# A three-helix patch: redesigning a minibinder against 3-dehydroquinate dehydratase

The surface this binder covers is formed largely by helices of the target. Its middle is apolar, lined with alanine, leucine, methionine and phenylalanine, and charged and polar residues sit around the edge. The target is 3-dehydroquinate dehydratase from *Thermocladium*, an enzyme of the shikimate pathway. The binder is a 72-residue minibinder that lays two helices, helix 2 and helix 3, across the patch.

No one measured binding here: both the structures and the effects of the mutations were computed by a structure prediction model.

Target sequence: MDAPLIVCPVPVRSPSHPVEAVDGCDLMELRLDYLRSGHLEAIMESRGLPAVVTIRDPREGGVHPLAEEEKAALLERALGLGFMVDAEMEFLSRHPLGPGGVIASRHVLGRRASWRVLGGDYARASSLGYPIYKAAAGEGDVPLLSRLLLMAGGGRVGGTRVAAMVLGSKAARAALAMLGSALLYCSVGEPTAAGQLSLGECLGLVEFMRGLR

Starting binder sequence: DDDDFEEELEELLKIAKKEVSSKDFKDLKAAVKEIRKVTKDPKILIKFMKYLIKLVEADDKDPDKKPDKPKS

Folding the sequences together gives this model.
């Protein structure tokens, strides 16, 4: 079973202080929703960093709102500079991007997920050519996320790969990585989501997975 | 591959129930159940269970960890 890519989120609170690569992180994630302004400066200051640019919608767990037209322009610029971007399925339905370099995402907060939504999202992301469909849901939805990973072949077959995680459970996050999630989110300081493994814990999990071979 | 594996798994679950919070025990059981759907190698399941207990036990003992109210 191939190990996931390690993604290390950073809450970006200053547009002029560049985010640096961290040893062990395959990608940094620039959480620009922590900024009230200066998003373009932050993107420009981070050029060359292997990273995902994310302006998380507050309705899906983000901090500060941003007008959708401005977000679209910023994410288009980030793609043009060679970053990957994370954009919500709802946002993408109104503001298409990519498809190259796009992580199309869904965060189901405060309610149970449904297969109609997650399976439908995956089918749509696949038909549109997004390289990754990312689903995050609550602890009660582990079986549904597992089903999504198994249906998609754990991202081994061409087309759209699946990244799946639960909010609030380190054990479940570890299990979903074992089941073939394409991405594993790992804190390098301040966690950006409940139940995130630390980078050290993620590196330990990847090493554990390699030892099973 | 036999009933000895099931006994070892049961014993590990008893240990985990004593060592971790009720919520984390529930999460650990759910995680193991999902892995059992894809692997039939009992050695892998036992190794993964031991790994999960260690992971969750360390998290429960983190002095900075308190359930926080969700941020909107």
């Amino acid at each position: 079973m191939d190990a996931p890519l390690i993604v290390c989120p950073v809450p970006v609170r200053s547009p002029s202080h560049p985010v640096e690569a961290v040893d062990g992180c395959d990608l940094m994630e620039l959480r620009l929703d922590y900024l009230r302004s200066g998003h373009l400066e932050a993107i420009m200051e981070s050029r060359g960093l292997p990273a995902v640019v994310t302006i998380r919608d507050p309705r899906e767990g983000g901090v500060h709102p941003l007008a959708e037209e401005e977000k679209a322009a910023l994410l288009e610029r980030a793609l043009g500079l060679g970053f990957m971007v994370d954009a919500e399925m709802e946002f993408l339905s109104r503001h298409p991007l990519g498809p190259g370099g796009v992580i199309a995402s869904r965060h189901v907060l405060g309610r149970r997920a449904s297969w109609r939504v997650l399976g439908g999202d995956y089918a749509r992301a696949s038909s549109l050519g997004y390289p990754i469909y990312k689903a995050a849901a609550g602890e009660g939805d582990v079986p549904l996320l597992s089903r999504l990973l198994l249906m998609a072949g754990g991202g081994r077959v061409g087309g759209t790969r699946v990244a799946a995680m639960v909010l609030g459970s380190k054990a479940a996050r570890a299990a979903l990585a074992m089941l073939g999630s394409a991405l594993l989110y790992c804190s390098v300081g301040e966690p950006t989501a409940a139940g995130q493994l630390s980078l050290g814990e993620c590196l330990g999990l990847v090493e554990f997975m390699r030892g099973l071979r | 591959d036999d009933d000895d594996f099931e006994e070892e798994l049961e014993e590990l679950l008893k240990i985990a129930k004593k060592e971790v919070s009720s919520k984390d025990f529930k999460d650990l059981k759910a995680a193991v159940k999902e892995i059992r759907k894809v692997t039939k190698d009992p050695k892998i399941l036992i190794k993964f269970m031991k790994y999960l207990i260690k992971l969750v036990e360390a998290d429960d003992k983190d002095p900075d960890k308190k359930p926080d109210k969700p941020k909107s």

In the starting model, the binder's Ile35 and Phe48 met the target's Ala175 and Met178 in the apolar middle. Nearby, the binder's Tyr51 and Lys47 lay against the target's Phe208. At the edge, the binder's Lys23 formed a salt bridge with the target's Glu139, its Glu34 hydrogen-bonded to Ser146, and its Asp59 paired with Lys170. Each trial below altered the parent, meaning the best design so far, and a variant replaced the parent only if it was predicted to be better.

## Trial 1: p.Ile35Ala and p.Phe48Arg

The interaction between the target and the p.Ile35Ala, p.Phe48Arg variant was predicted to suffer badly, so the parent stayed. Ile35, on helix 2, had touched the target's Ala175, Met178 and Leu179. Phe48, on helix 3, had covered Ala175, Met178 and Phe208. With both replaced, the model could no longer place the binder with confidence. Losing apolar bulk and putting a charge into an apolar patch probably both hurt, though the trial cannot separate them.

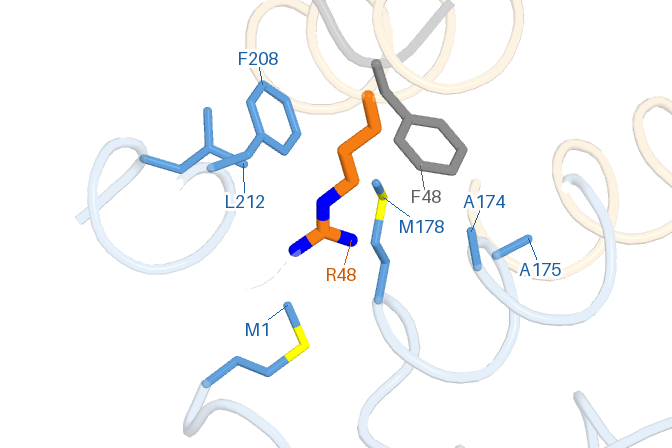
Close-up of p.Phe48Arg, with the old side chain in gray, the new one in orange and the target's residues, including Ala174, Ala175, Met178 and Phe208, in blue. Throughout, dashed lines are the polar contacts of just the one model drawn; some don't hold up in repeat predictions, and the text doesn't count them.

## Trial 2: p.Leu28Phe and p.Leu55Lys

Our model estimated that p.Leu28Phe with p.Leu55Lys greatly diminished binding, and the parent was kept. Leu28, on helix 2, had only grazed the target's Ala171. Leu55, on helix 3, had rested against the target's Lys170 and Glu201. The variant gave no dependable binding position. Lysine at 55 brings a positive charge near the target's Lys170, a plausible but unproven reason for the loss.

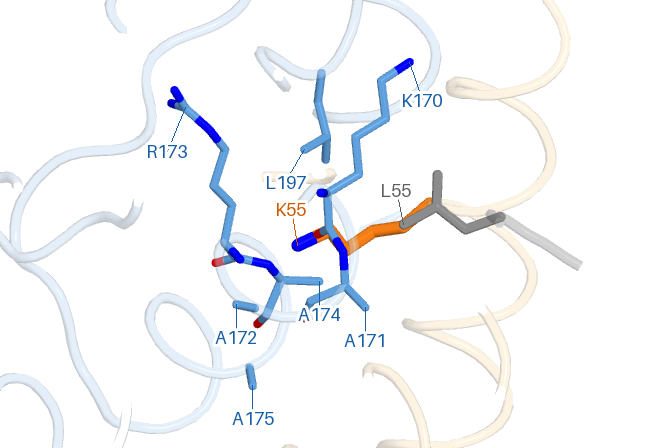
Close-up of p.Leu55Lys, the variant laid onto the earlier design's pose, with the target's Lys170, Ala171 and Ala174 among the residues drawn.

## Trial 3: p.Asp27Thr and p.Ser72Asn

Where p.Asp27Thr and p.Ser72Asn were made, this binder's predicted affinity was about the same, and the parent did not change. Asp27, on helix 2, had hydrogen-bonded to the target's Ser169 while lying close to Glu139, which carries the same charge. Thr27 touched Ala172 instead. At the end of the C-terminal tail, Ser72 had no lasting contact, and Asn72 made only a faint one with Ala193. The binder also shifted on the surface. Threonine gives up the hydrogen bond but also the charge clash, and these may have offset each other.

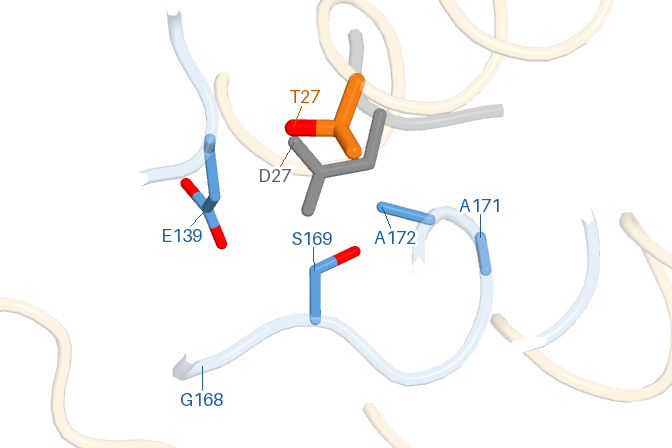
Close-up of p.Asp27Thr, with the target's Glu139, Ser169 and Ala172 among the residues drawn.

## Trial 4: p.Leu28Ile and p.Lys69Gly

The interaction between the target and the p.Leu28Ile, p.Lys69Gly variant was predicted to benefit, and this variant became the parent. Ile28 grazed the target's Ala171 just as Leu28 had. The visible change was in the C-terminal tail. Lys69 had made no lasting contact, whereas Gly69 formed a backbone-to-backbone hydrogen bond with the target's Ala194. The backbone of Ser72 also gained a hydrogen bond to His107. Glycine's small size may have let the tail come closer, but the two mutations were not tested apart.

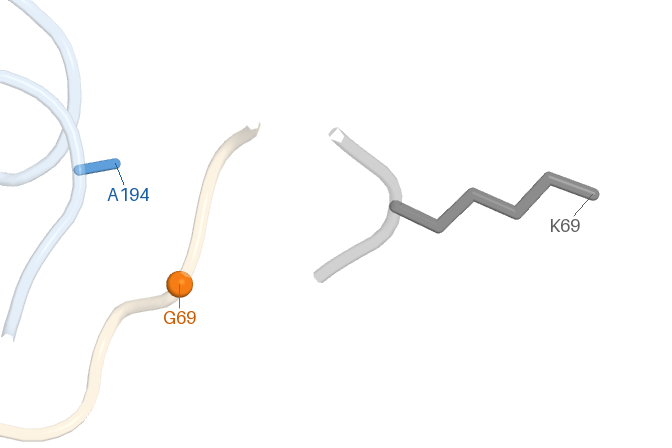
Close-up of p.Lys69Gly, the old binder laid onto the new pose, with the target's Ala194 drawn.

## Trial 5: p.Ala31Val, p.Lys47Glu and p.Tyr51Trp

Our model estimated that p.Ala31Val, p.Lys47Glu and p.Tyr51Trp together did not appreciably change binding, so the parent stayed. On helix 2, Val31 kept the contact with the target's Ala171 and added Ala172 and Ala175. On helix 3, Trp51 kept Leu205 and Phe208 and added Ala174 and Gly204. Against these gains, Glu47 kept Phe208 but lost Leu212, and the binder's Ile35 lost Met178. The larger side chains may have gained contact in one place at the cost of another.

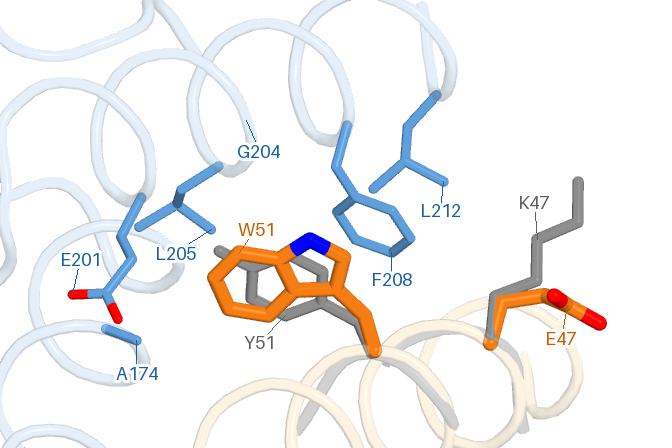
Close-up of p.Tyr51Trp and p.Lys47Glu, with the target's Ala174, Leu205, Phe208 and Leu212 among the residues drawn.

## Trial 6: p.Asp27Tyr, p.Ile35Tyr and p.Ser72Glu

Where p.Asp27Tyr, p.Ile35Tyr and p.Ser72Glu were made, this binder's predicted affinity fell sharply, and the parent was retained. In the parent, Asp27 bonded to the target's Ser169, and Ile35 touched Ala175, Met178 and Leu179. Ser72 bonded to Arg31 and Thr192, and its backbone to His107. None of this survived in a pose the model trusted. Two bulky tyrosines on helix 2 may have been too large for the space there, but the trial does not show which mutation did the harm.

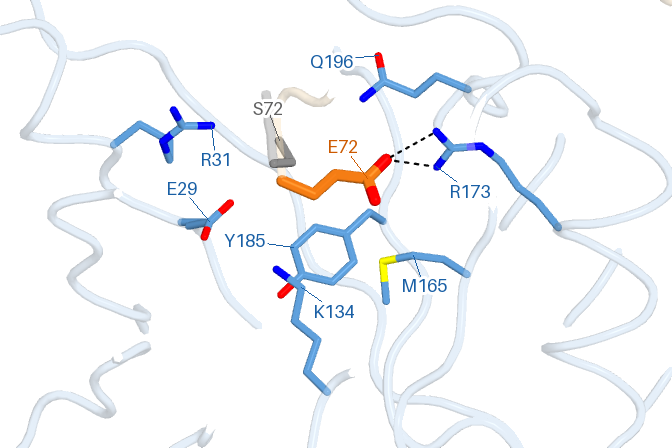
Close-up of p.Ser72Glu, with the target's Glu29, Arg31, Lys134 and Tyr185 among the residues drawn.

## Trial 7: p.Phe48Leu, p.Leu55Asn and p.Gly69Ser

The interaction between the target and the p.Phe48Leu, p.Leu55Asn, p.Gly69Ser variant was predicted to suffer severely, leaving the parent in place. Phe48 had reached the target's Ala174, Ala175, Met178 and Phe208, Leu55 had covered Lys170 and Glu201, and Gly69 had held its backbone bond to Ala194. The variant had no reliable pose. Leucine is smaller than phenylalanine and not aromatic, and asparagine is polar where leucine was not, so helix 3 probably lost apolar contact at two points.

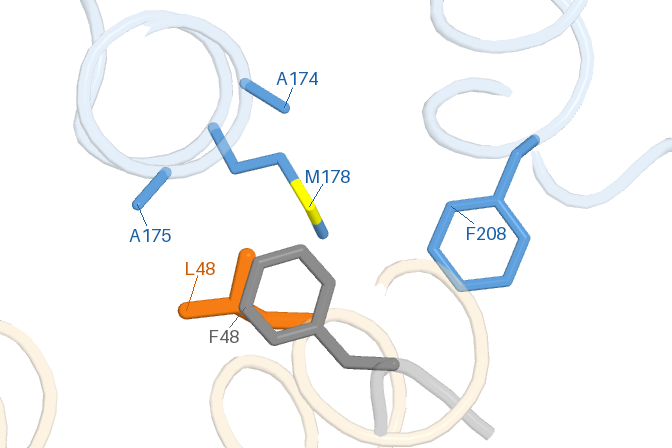
Close-up of p.Phe48Leu, with the target's Ala174, Ala175, Met178 and Phe208 drawn.

## Trial 8: p.Glu34Gln and p.Phe48Trp

Our model estimated that p.Glu34Gln with p.Phe48Trp diminished binding, and the parent stayed. On helix 2, Gln34 kept the hydrogen bond to the target's Ser146 and the contact with Val142, but lost Pro143. Trp48 kept Met178 and Phe208 and exchanged Ala174 and Ala175 for Met209 and Leu212. Tryptophan is aromatic but larger, and may not have fitted beside the two alanines.

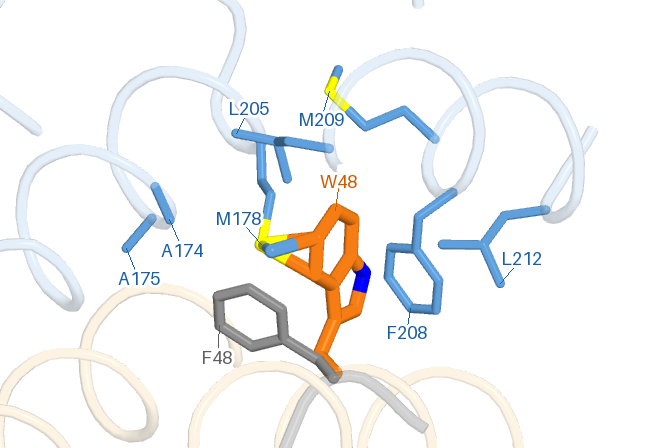
Close-up of p.Phe48Trp, with the target's Ala174, Ala175, Met178, Phe208 and Leu212 among the residues drawn.

## Trial 9: p.Phe48Leu and p.Leu55Arg

Where p.Phe48Leu and p.Leu55Arg were made, this binder's predicted affinity dropped steeply, and the parent held. These positions had supplied contacts with the target's Met178 and Phe208, and with Lys170 and Glu201. Again the model found no pose it could trust. Arginine, like lysine in trial 2, sets a positive charge near the target's Lys170, which may be part of the problem.

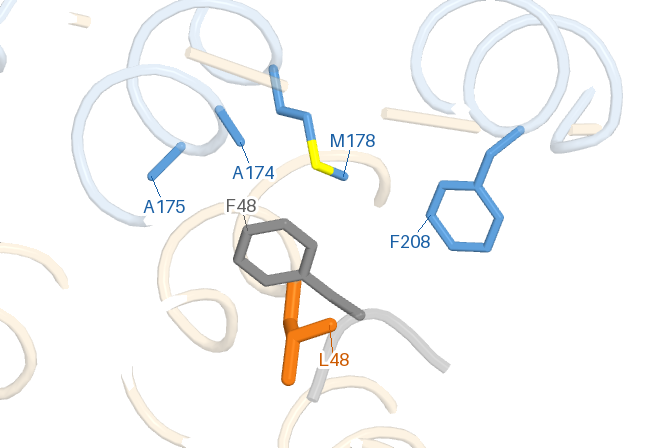
Close-up of p.Phe48Leu, with the target's Ala174, Ala175, Met178 and Phe208 drawn.

## Trial 10: p.Glu34Met and p.Phe48Leu

The interaction between the target and the p.Glu34Met, p.Phe48Leu variant was predicted to suffer greatly, so the parent was kept. This time a pose could be read. Met34 still touched the target's Val142 and Ser146 and added Ala175 and Leu179, but it lost Pro143 and the hydrogen bond to Ser146. Leu48 kept Met178 and Phe208 but lost both alanines. Methionine cannot replace glutamate's charged, hydrogen-bonding group, which may explain part of the loss.

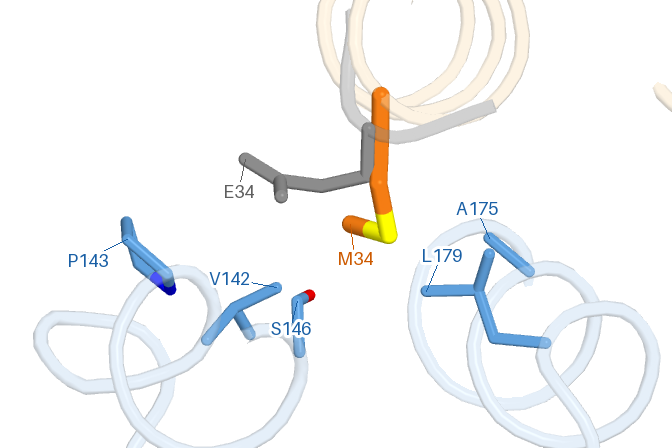
Close-up of p.Glu34Met, with the target's Val142, Pro143, Ser146, Ala175 and Leu179 drawn.

## Trial 11: p.Ile35Val and p.Tyr51Phe

Our model estimated that p.Ile35Val with p.Tyr51Phe boosted binding, and the pair was carried into a new parent. Val35 kept the target's Ala175 and Met178 but gave up Leu179. Phe51 kept Leu205 and Phe208 and added Gly204. Elsewhere, the binder's Thr39 reached the target's Met1, while Glu34 lost its packing against Pro143 and Ser146. Phenylalanine lacks tyrosine's polar hydroxyl, which may suit this apolar spot, though the pair was never split.

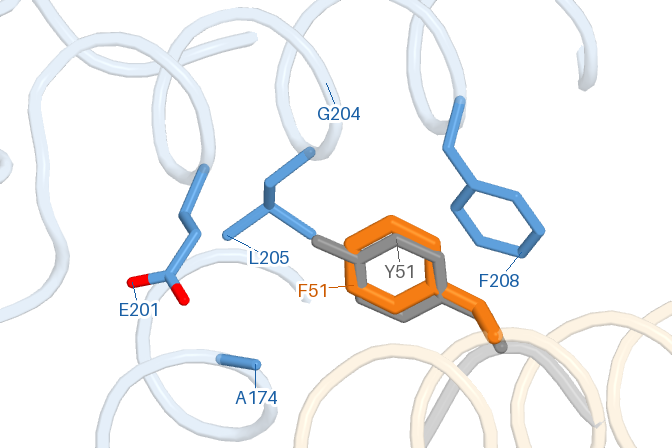
Close-up of p.Tyr51Phe, with the target's Ala174, Glu201, Gly204, Leu205 and Phe208 drawn.

## Trial 12: p.Val20Thr and p.Ile53Val

Where p.Val20Thr and p.Ile53Val were made, this binder's predicted affinity was essentially preserved, and the parent stayed. Val20 lies in a loop and Ile53 on helix 3, and neither touched the target before or after. With no contact at stake, a flat result is unsurprising.

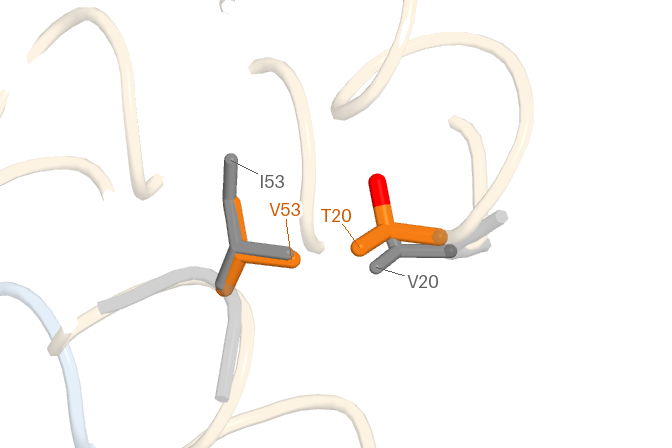
Close-up of p.Val20Thr and p.Ile53Val, with no target residue close enough to be drawn.

## Trial 13: p.Ala30Leu, p.Val38Ala and p.Asp59Ser

The interaction between the target and the p.Ala30Leu, p.Val38Ala, p.Asp59Ser variant was predicted to benefit, and all three mutations entered the parent. On helix 2, Leu30 reached the target's Val142, which Ala30 had not, while Ala38 kept only a light touch on Leu150 and Leu179. On helix 3, Asp59 had brushed Lys170, whereas Ser59 hydrogen-bonded to both Lys170 and Glu201. Glu34 regained Pro143 and Ser146 but lost Val142, and Thr39 lost Met1. Serine is neutral, so it can sit beside both a positive and a negative target residue, but the gain cannot be assigned to any one mutation.

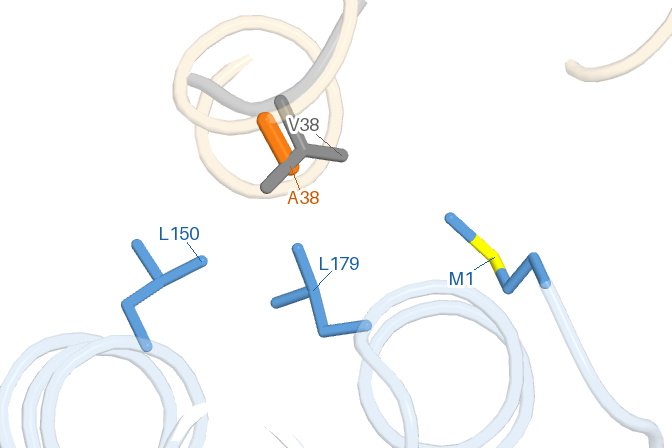
Close-up of p.Val38Ala, with the target's Met1, Leu150 and Leu179 drawn.

## Trial 14: p.Asp41Asn and p.Ile46Ala

Our model estimated that p.Asp41Asn with p.Ile46Ala left binding about where it was, so the parent did not change. Asp41, in the loop between helices 2 and 3, and Ile46, on helix 3, were both clear of the target, as were their replacements. In the tail, the binder's Asp64 gained contact with the target's Ala194, and its Pro70 with Tyr34. Those additions brought no predicted gain, and the contacts do not say why.

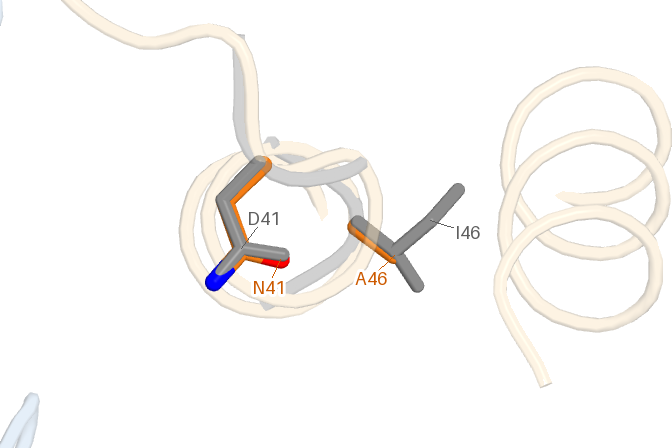
Close-up of p.Asp41Asn and p.Ile46Ala, with no target residue close enough to be drawn.

## Trial 15: p.Pro63Asn and p.Pro67Lys

Where p.Pro63Asn and p.Pro67Lys were made, this binder's predicted affinity held roughly level, and the parent remained. Both residues lie in the C-terminal tail. Pro63 was free of the target and stayed so as asparagine. Pro67 had lightly touched Thr192 and Ala193, and Lys67 did not. The pose shifted, yet so little contact was lost that a neutral result is reasonable.

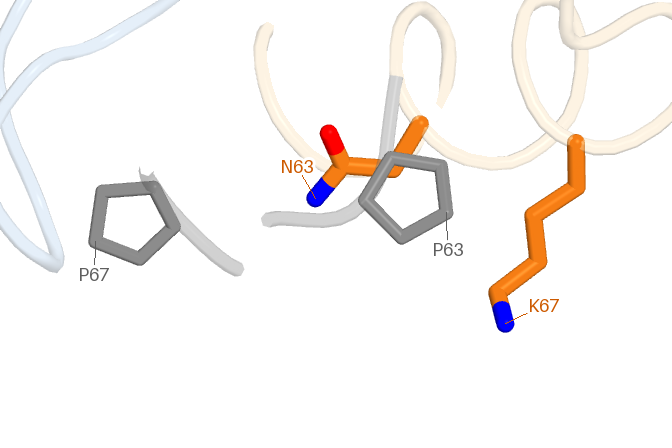
Close-up of p.Pro67Lys and p.Pro63Asn, the old binder laid onto the new pose, with no target residue close enough to be drawn.

## Trial 16: p.Leu30Phe and p.Phe48Tyr

The interaction between the target and the p.Leu30Phe, p.Phe48Tyr variant was predicted to suffer heavily, and the parent was kept. Phe30 held the target's Val142 and added Pro143. Tyr48 kept Ala175, Met178 and Phe208, lost Ala174, and gained a hydrogen bond to the backbone of Ala175. Glu34 picked up Val142 but lost its packing on Ser146. These contacts do not account for so large a drop. The added polar hydroxyl in an apolar spot is one possible contributor.

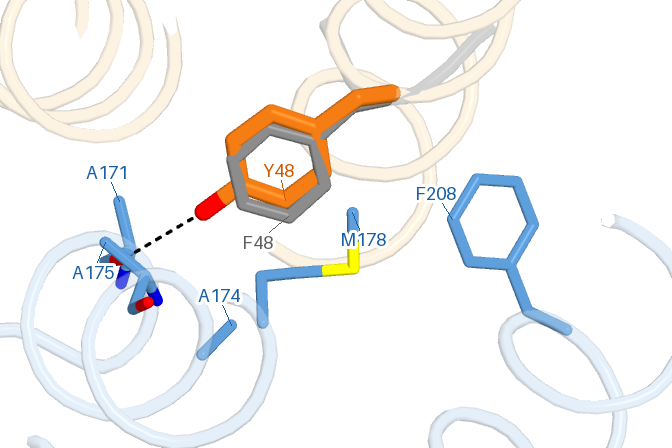
Close-up of p.Phe48Tyr, with the target's Ala171, Ala174, Ala175, Met178 and Phe208 drawn.

## Trial 17: p.Lys47Glu and p.Gly69Lys

Our model estimated that p.Lys47Glu with p.Gly69Lys made little difference to binding, so the parent stayed. Glu47, on helix 3, still lay against the target's Phe208, as Lys47 had. In the tail, Gly69 had skimmed the target's Gly61, and Lys69 touched nothing. Reversing the charge at 47 seems to matter little, probably because its contact there is with an uncharged side chain.

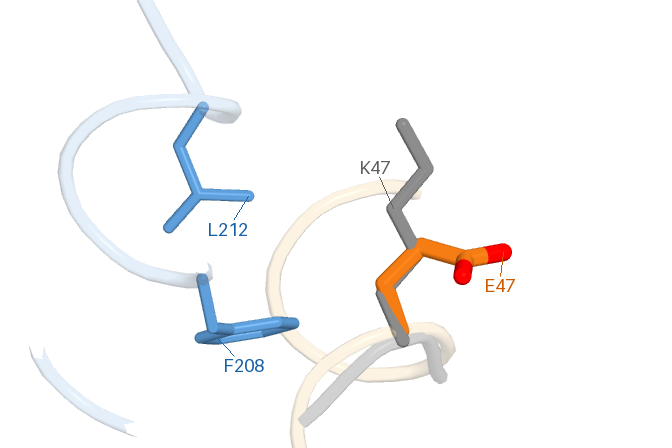
Close-up of p.Lys47Glu, with the target's Phe208 and Leu212 drawn.

## Trial 18: p.Glu34Arg and p.Asp68Ala

Where p.Glu34Arg and p.Asp68Ala were made, this binder's predicted affinity slipped clearly, and the parent was not replaced. Arg34 touched the target's Val142 and Pro143 but lost Ser146 along with its hydrogen bond. In the tail, Asp68 had rested on Tyr34, and Ala68 reached nothing. The pose shifted, Leu30 let go of Val142, and Ser59 lost its packing on Lys170. Alanine's small size may explain the lost Tyr34 contact, but the shares of the two mutations are unknown.

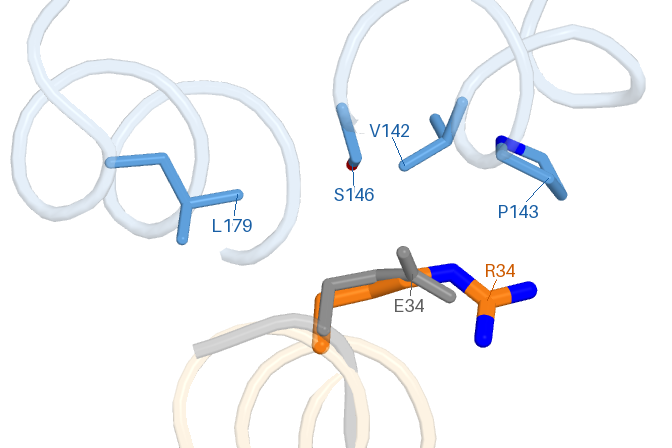
Close-up of p.Glu34Arg, with the target's Val142, Pro143, Ser146 and Leu179 drawn.

## The best design

The parent left standing came from trial 13. It carries p.Leu28Ile, p.Ala30Leu, p.Ile35Val, p.Val38Ala, p.Tyr51Phe, p.Asp59Ser and p.Lys69Gly, and it is predicted to bind far better than the start, in a pose the model holds with confidence.

Final binder sequence: DDDDFEEELEELLKIAKKEVSSKDFKDIKLAVKEVRKATKDPKILIKFMKFLIKLVEASDKDPDKKPDGPKS

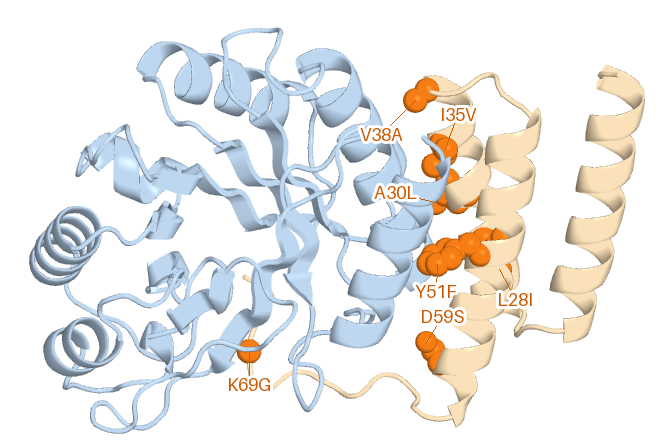
The whole final complex, with the target in pale blue, the binder in pale orange and the side chains that differ from the start as orange spheres.

## What this target wants from a binder

The predictions favor an apolar core on helices 2 and 3, framed by a few well-placed polar groups. Position 48 is the most consistent. Phenylalanine there meets the target's Ala174, Ala175, Met178 and Phe208, and every trial that replaced it, with arginine, leucine, tryptophan or tyrosine, was predicted to be worse. Each also changed another residue, so the case is strong but not isolated. Leucine at 55, beside Lys170 and Glu201, has similar support: lysine, asparagine and arginine all came with large predicted losses, again in company.

Position 35 appears to want a mid-sized apolar side chain. Valine came with a gain, while alanine and tyrosine appeared in variants that fared far worse. At 51, a large aromatic residue suits the surface around Leu205 and Phe208. Phenylalanine was part of a gain, and tryptophan part of a neutral result. Leucine at 30 and serine at 59 arrived together in an improved design, so their separate worth is unknown.

Glutamate at 34 is worth keeping for its hydrogen bond to the target's Ser146. Glutamine, methionine and arginine all appeared in weaker variants, although glutamine kept that bond and each had a partner that may share the blame. Position 27 tolerated threonine, and 47 accepted either charge. In the tail, glycine at 69 came with a gain, but a later return to lysine cost nothing noticeable.

What to avoid, on these predictions, is charge or lost aromatic bulk at 48, polar or charged side chains at 55, and either too little or too much bulk at 35. Positions that never touch the target, such as 20, 41, 46, 53 and 63, offered no predicted gain when changed.